Designing a minibinder for a Spongiibacteraceae tyrosine phosphatase

The target is a protein-tyrosine-phosphatase from Spongiibacteraceae, possibly one domain of a longer protein. Its site combines helices and loops, with hydrophobic side chains lying among charged ones.

Target sequence: MQENKKIGVLFVCLGNICRSPSAQGIFQHRVNEAGLADYFDVDSCGTAPFNVGKSPDPRALIATEKFGYDITDQIARQIDEADYERFEYIIPMDRKNMMSLTAWQPKGYAGEIELFMKYHPNNCGMTQIPDPYHEGAEKFFPIIETIEQASEGLLSYIREKHGI

Starting binder, 82 residues: GDEEADEELERRLRRLRREIRRARRRGELDEEAGERYYRELLRLFWRNPRFDGVLFKYDPGDEDFADVLLDMIDEAEEILAQ

The two are predicted to dock like this:
Amino acid sequence: MQENKKIGVLFVCLGNICRSPSAQGIFQHRVNEAGLADYFDVDSCGTAPFNVGKSPDPRALIATEKFGYDITDQIARQIDEADYERFEYIIPMDRKNMMSLTAWQPKGYAGEIELFMKYHPNNCGMTQIPDPYHEGAEKFFPIIETIEQASEGLLSYIREKHGI
Amino acid sequence: GDEEADEELERRLRRLRREIRRARRRGELDEEAGERYYRELLRLFWRNPRFDGVLFKYDPGDEDFADVLLDMIDEAEEILAQ
Repeated sequence: MQENKKIGVLFVCLGNICRSPSAQGIFQHRVNEAGLADYFDVDSCGTAPFNVGKSPDPRALIATEKFGYDITDQIARQIDEADYERFEYIIPMDRKNMMSLTAWQPKGYAGEIELFMKYHPNNCGMTQIPDPYHEGAEKFFPIIETIEQASEGLLSYIREKHGI
Repeated sequence: GDEEADEELERRLRRLRREIRRARRRGELDEEAGERYYRELLRLFWRNPRFDGVLFKYDPGDEDFADVLLDMIDEAEEILAQ
């Protein structure tokens, strides 16, 4: 019998200022729209320490706002050992994120670590969400659209698995 | 103390270098093997900020994986020698 613990979902990218804050905000929005906020504990972090304490990238802020999402209150942080206890779904954006997460995974971790795009219903062979950091601002909009679809798929997957 | 931990890390880096070089010579350093070695380096330096510049400087996806791994080991050994 499952206790009244919330379902932990953690989005992870390199710096926690572009992709994973966007994923956090979009997934939380989907959870709220479904009336499931009391079931979920949603957060994001980075694998690297470079941006700890910073707000999301202005390009991510603009792109998410244009699509109707508010991520302005998020602050970048680095992954910590406690995250493997708190989050049973750890969602890397690309293979480099995945390699870090699995390398640092504690022995006996019982949750799932899977690339975000695995949950995208129509990924067309796309396995990763590319890092937009060195790209122009226009490259952030397709990434938001991709994150929206992956979020819908992830929420559907978790709902089916947990019977909610 | 710290000297004993550094000596152990140095030994592990030397072992890893030998393994990577051997695998490359034998044609056994495919993508899966390279990823395993990279994860070993990530584990060695986990929560050790002395090596953040090594771990997060290199992007293994866009370079020859063997050269990336050996460069990381070289840089880590330079840090240990300071």

All structures and outcomes here come from a computational model and, however plausible, remain unmeasured. Each mutant is built on the best design so far, the incumbent, and compared with it.

Q: What happens with glutamine in place of the binder's Leu42 and threonine in place of Arg43? Leu42 packs against target Met99, Ser100, Ala103 and Trp104 and makes a backbone hydrogen bond to Trp104. Arg43 hydrogen-bonds to the backbone of target Ala103.

A: Predicted binding is far weaker, so the starting design stays. The mutant has no reliable modelled placement, and neither mutation can be blamed alone.

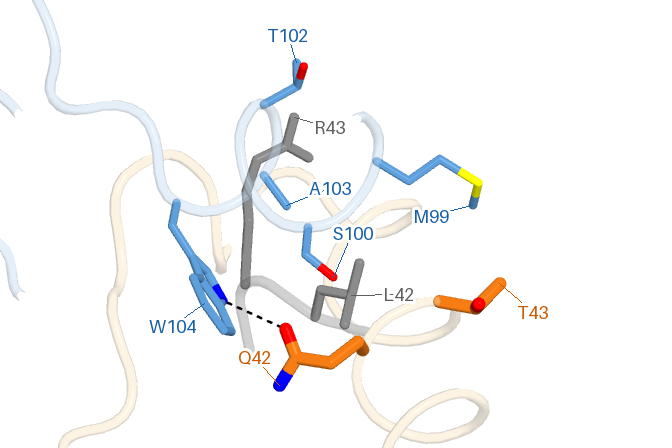
Glutamine at 42 and threonine at 43 near target Met99, Ala103 and Trp104, with old side chains gray, new ones orange and target residues blue. In every panel, a dashed line is a polar contact in that particular model; the text follows the consensus of the predictions, so the two can differ.

Q: What about phenylalanine in place of Arg43 alone, the binder residue bonded to target Ala103?

A: This is expected to reduce affinity and is dropped. Again the binder's position is uncertain. Phenylalanine's side chain cannot donate a hydrogen bond, which may explain the loss.

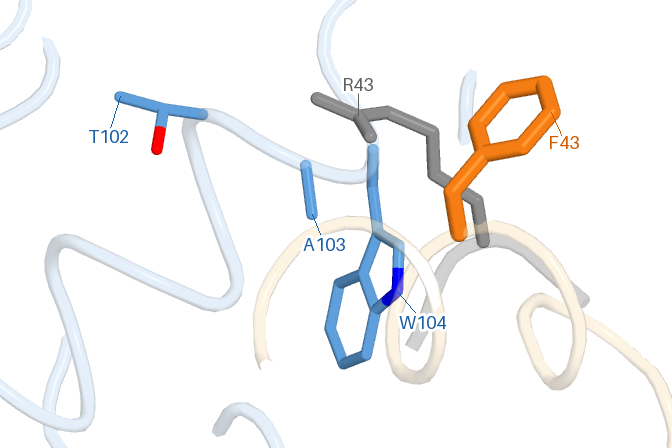
Phenylalanine in place of Arg43, near target Thr102, Ala103 and Trp104.

Q: Binder loop residue Tyr58 makes a backbone hydrogen bond to target Lys96. How does tryptophan in place of Tyr58 fare?

A: Predicted binding is about the same, and tyrosine stays. The backbone bond survives, although binder Leu42 stops packing on target Trp104. Another aromatic ring seems able to support this loop.

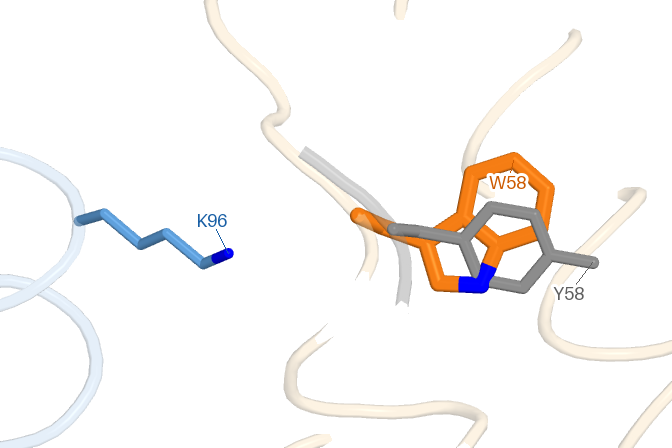
Tryptophan in place of Tyr58, beside target Lys96.

Q: What does tyrosine in place of Arg47 do? This binder loop arginine forms a salt bridge with target Asp80 and lies against Glu81.

A: Predicted binding weakens, leaving the incumbent unchanged. No dependable pose emerges, but removing a positive charge from beside these acidic residues is a plausible cause.

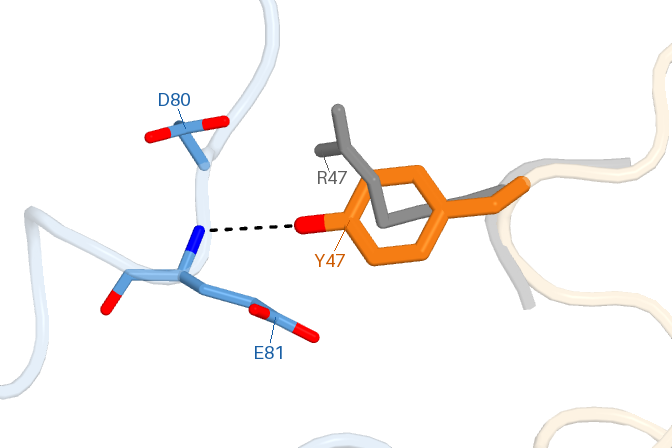
Tyrosine in place of Arg47, near target Asp80 and Glu81.

Q: Gly61, in a binder loop, has no consistent target contact. What follows from glutamate in place of Gly61?

A: The mutation is expected to enhance affinity and is carried forward. Glu61 packs against target Arg95, forms a salt bridge with it and hydrogen-bonds to Gln128, probably supplying the gain through partners glycine cannot reach. Binder Pro60 also settles on target Met99, while Arg39 loses its packing on Met99 and Leu42 on Ser100.

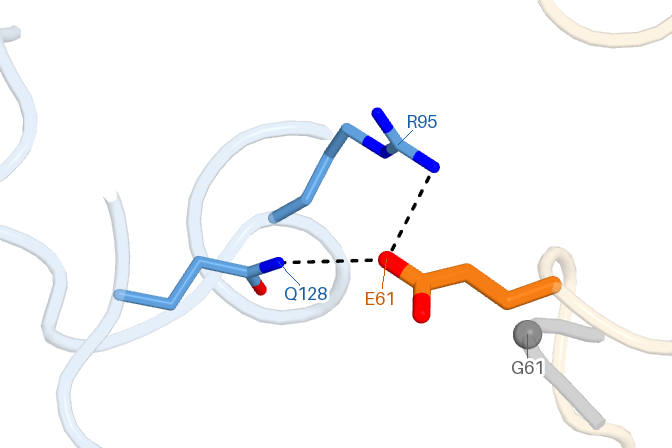
Glutamate in place of Gly61, with target Arg95 and Gln128.

Q: Glu31, on the binder's second helix, also forms a salt bridge with target Arg95. What about aspartate in place of Glu31?

A: Expected affinity hardly moves, and glutamate stays. The shorter aspartate makes no lasting target contact. The bridge may be dispensable because binder Glu35 and Glu61 also engage Arg95.

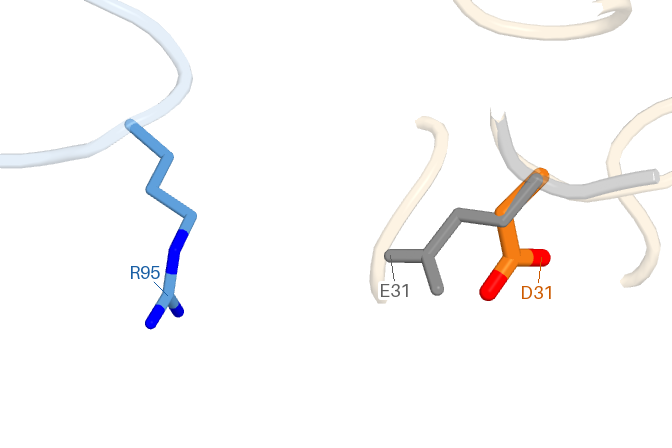
Aspartate in place of Glu31, near target Arg95.

Q: How does lysine in place of Arg39 compare? On the same binder helix, this arginine hydrogen-bonds to target Thr102 and rests on Ala103.

A: Predicted binding is stronger, making this mutant the incumbent. Lys39 keeps those contacts and adds packing on target Met99. Its slender chain probably fits the hydrophobic surface better while its amine still reaches Thr102.

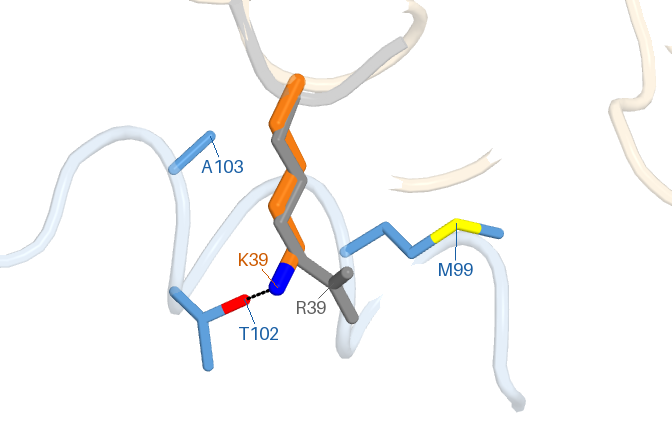
Lysine in place of Arg39, with target Met99, Thr102 and Ala103.

Q: Binder Leu42 now lies against target Met99 and Ala103, with its backbone bonded to Trp104. What happens with serine in place of Leu42?

A: Predicted binding is essentially unchanged, and leucine is retained. Serine loses the packing but keeps the backbone hydrogen bond, suggesting that the main chain matters more here than hydrophobic bulk.

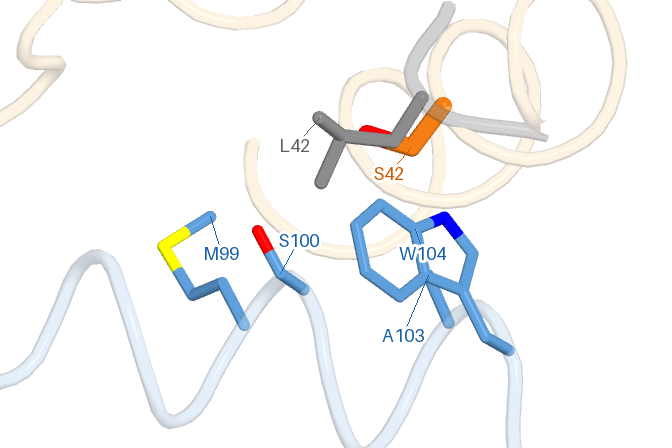
Serine in place of Leu42, near target Met99, Ser100, Ala103 and Trp104.

Q: And tryptophan in place of Glu35, a binder helix residue that forms a salt bridge with target Arg95 and touches Met99?

A: Little changes in expected affinity, so the incumbent stands. Tryptophan packs on Arg95 and Met99, perhaps making up for the missing bridge. Binder Lys39 gains packing on target Thr102, while Pro60 leaves Met99.

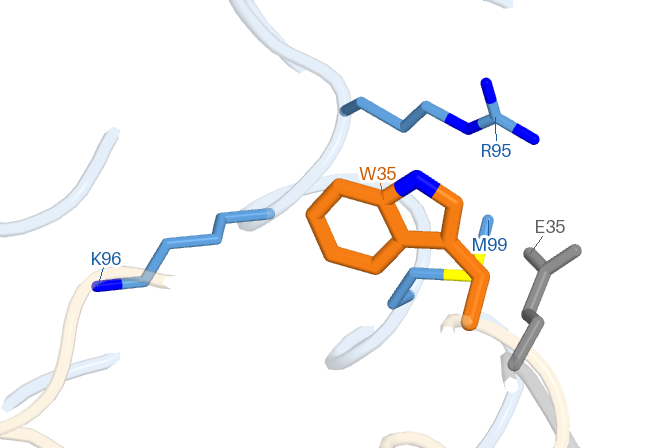
Tryptophan in place of Glu35, with target Arg95, Lys96 and Met99.

Q: What about lysine in place of Arg47 together with tryptophan in place of Phe65? Binder Arg47 by now only grazes target Asp80 and Glu81, and Phe65, on the fourth helix, has no regular target contact.

A: Together they are expected to enhance affinity, and both are kept. Lys47 forms salt bridges with Asp80 and Glu81, while Trp65 just brushes target Met99. Better charge pairing is plausible, but the contributions of the two mutations cannot be separated.

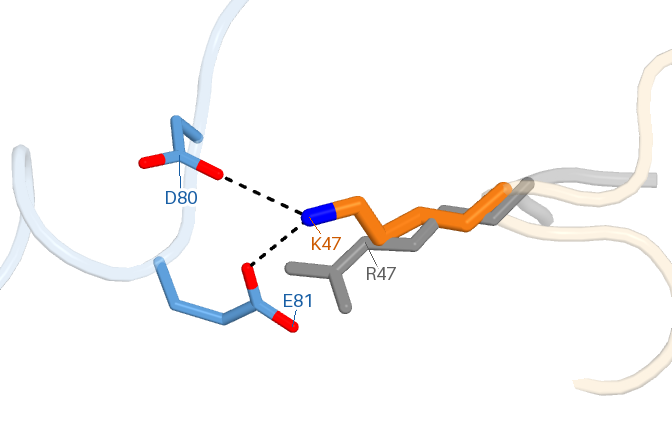
Lysine in place of Arg47, with target Asp80 and Glu81.

Q: Among the binder's loop residues, Trp46 packs on target Trp104 and Asp59 lightly touches Lys96. What comes of methionine in place of Trp46 plus glutamate in place of Asp59?

A: Predicted binding becomes much weaker, and the pair is discarded. Met46 still meets Trp104 and Glu59 still grazes Lys96, so the contacts do not explain the drop. Losing the broad indole ring could matter, but neither mutation is tested alone.

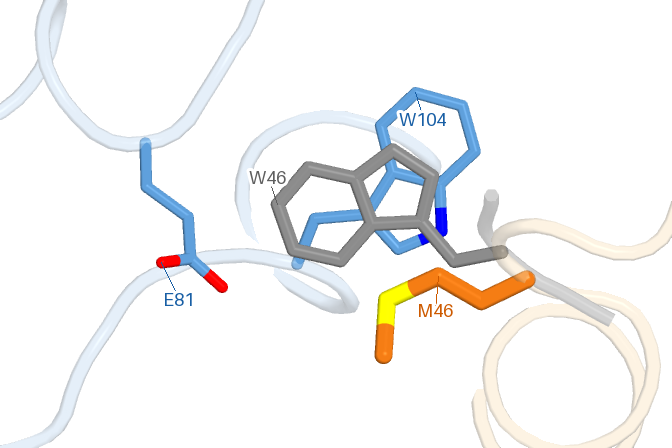
Methionine in place of Trp46, near target Glu81 and Trp104.

Q: Glu7, on the binder's first helix, makes no persistent target contact. What is the effect of arginine in place of Glu7?

A: Predicted binding holds level, and glutamate remains. Arginine finds no partner either, so the charge reversal is probably too remote to matter.

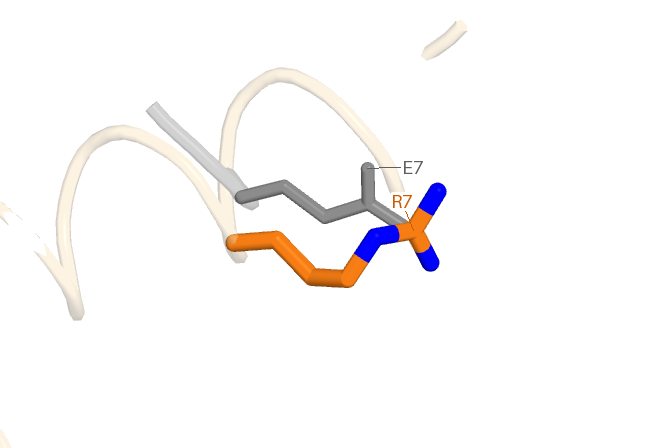
Arginine in place of Glu7, with no target residue close enough to draw.

Q: What does glutamine in place of Tyr58 do, where the binder's backbone bonds to target Lys96?

A: It is expected to reduce affinity, so tyrosine is kept. Gln58 instead touches target Leu14 and hydrogen-bonds to Asp131, and binder Asp59 gains a salt bridge with Lys96. However, binder Phe56 loses its backbone bond to Lys96, Pro60 its packing on Met99 and Glu61 its bridge to Arg95. Since tryptophan is tolerated, an aromatic ring may keep this loop aligned.

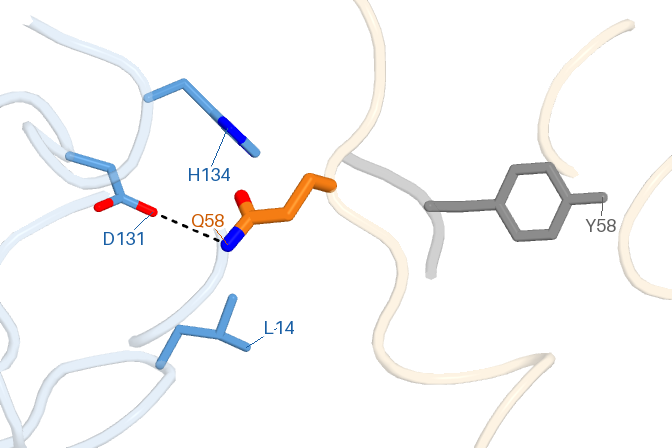
Glutamine in place of Tyr58, with the old binder overlaid on the new pose near target Leu14, Asp131 and His134.

Q: Binder Lys39 packs on target Met99 and Ala103 and hydrogen-bonds to Thr102. How does valine in place of Lys39 fare?

A: Predicted binding is weaker, and lysine stays. Valine preserves the packing but lacks the hydrogen bond that both lysine and arginine make, a likely cost. Binder Leu55 gains packing on target Trp104, while Asp52 slips off Pro49 and Pro60 off Met99.

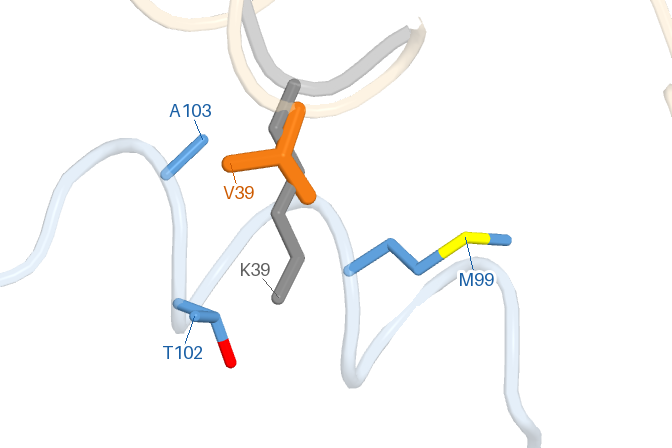
Valine in place of Lys39, with target Met99, Thr102 and Ala103.

Q: Leu55, on the binder's third helix, scarcely reaches target Trp104. What happens with methionine in place of Leu55?

A: Stronger binding is predicted, and the mutation is adopted. Met55 packs against Trp104, probably because its longer, flexible chain reaches the ring more easily. Binder Leu42 loses its packing on target Met99.

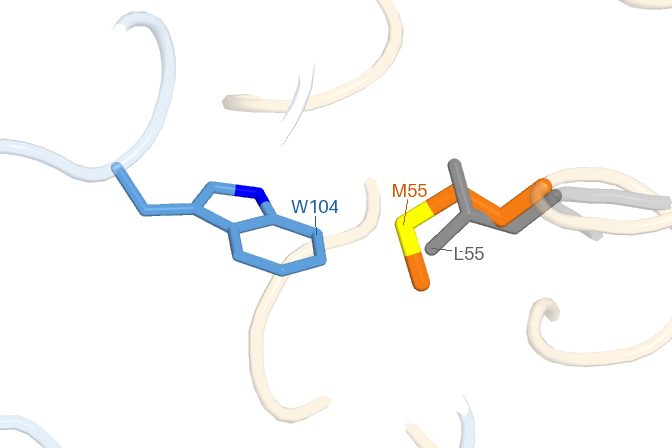
Methionine in place of Leu55, beside target Trp104.

The best design overall carries Lys39, Lys47, Met55, Glu61 and Trp65. Its predicted binding is far stronger than the starting design's, and its interface is modelled with confidence.

Final sequence: GDEEADEELERRLRRLRREIRRARRRGELDEEAGERYYKELLRLFWKNPRFDGVMFKYDPEDEDWADVLLDMIDEAEEILAQ

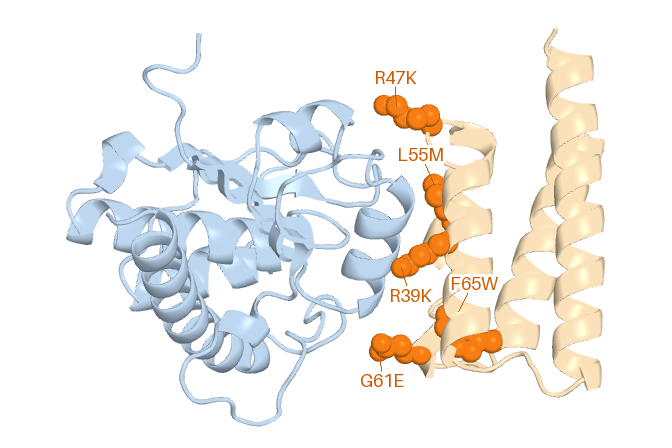
The whole final complex, with the target pale blue, the binder pale orange and side chains that differ from the start as orange spheres.

The predictions favor hydrophobic packing around target Trp104, supplied by binder Trp46, Met55 and Phe56, with Phe56 also covering target Leu14 and Thr47 through Phe50. Binder Tyr38 and Pro60 cover target Met99. These contacts go untested at 38, 56 and 60. Backbone hydrogen bonds link binder 42 to Trp104, and 56 and 58 to Lys96.

Around this core, the model prefers lysine at binder 39 for packing plus a bond to Thr102, arginine at 43 for the Ala103 backbone, a positive charge at 47 facing Asp80, and an aromatic ring at 58. It also favors glutamate at 61, which ends up packing on Arg95 without its earlier salt bridge. Positions 7, 31, 35 and 42 each tolerate a single mutation.

The predictions argue against phenylalanine at 43, tyrosine at 47, valine at 39 and glutamine at 58, and against pairing Gln42 with Thr43 or Met46 with Glu59.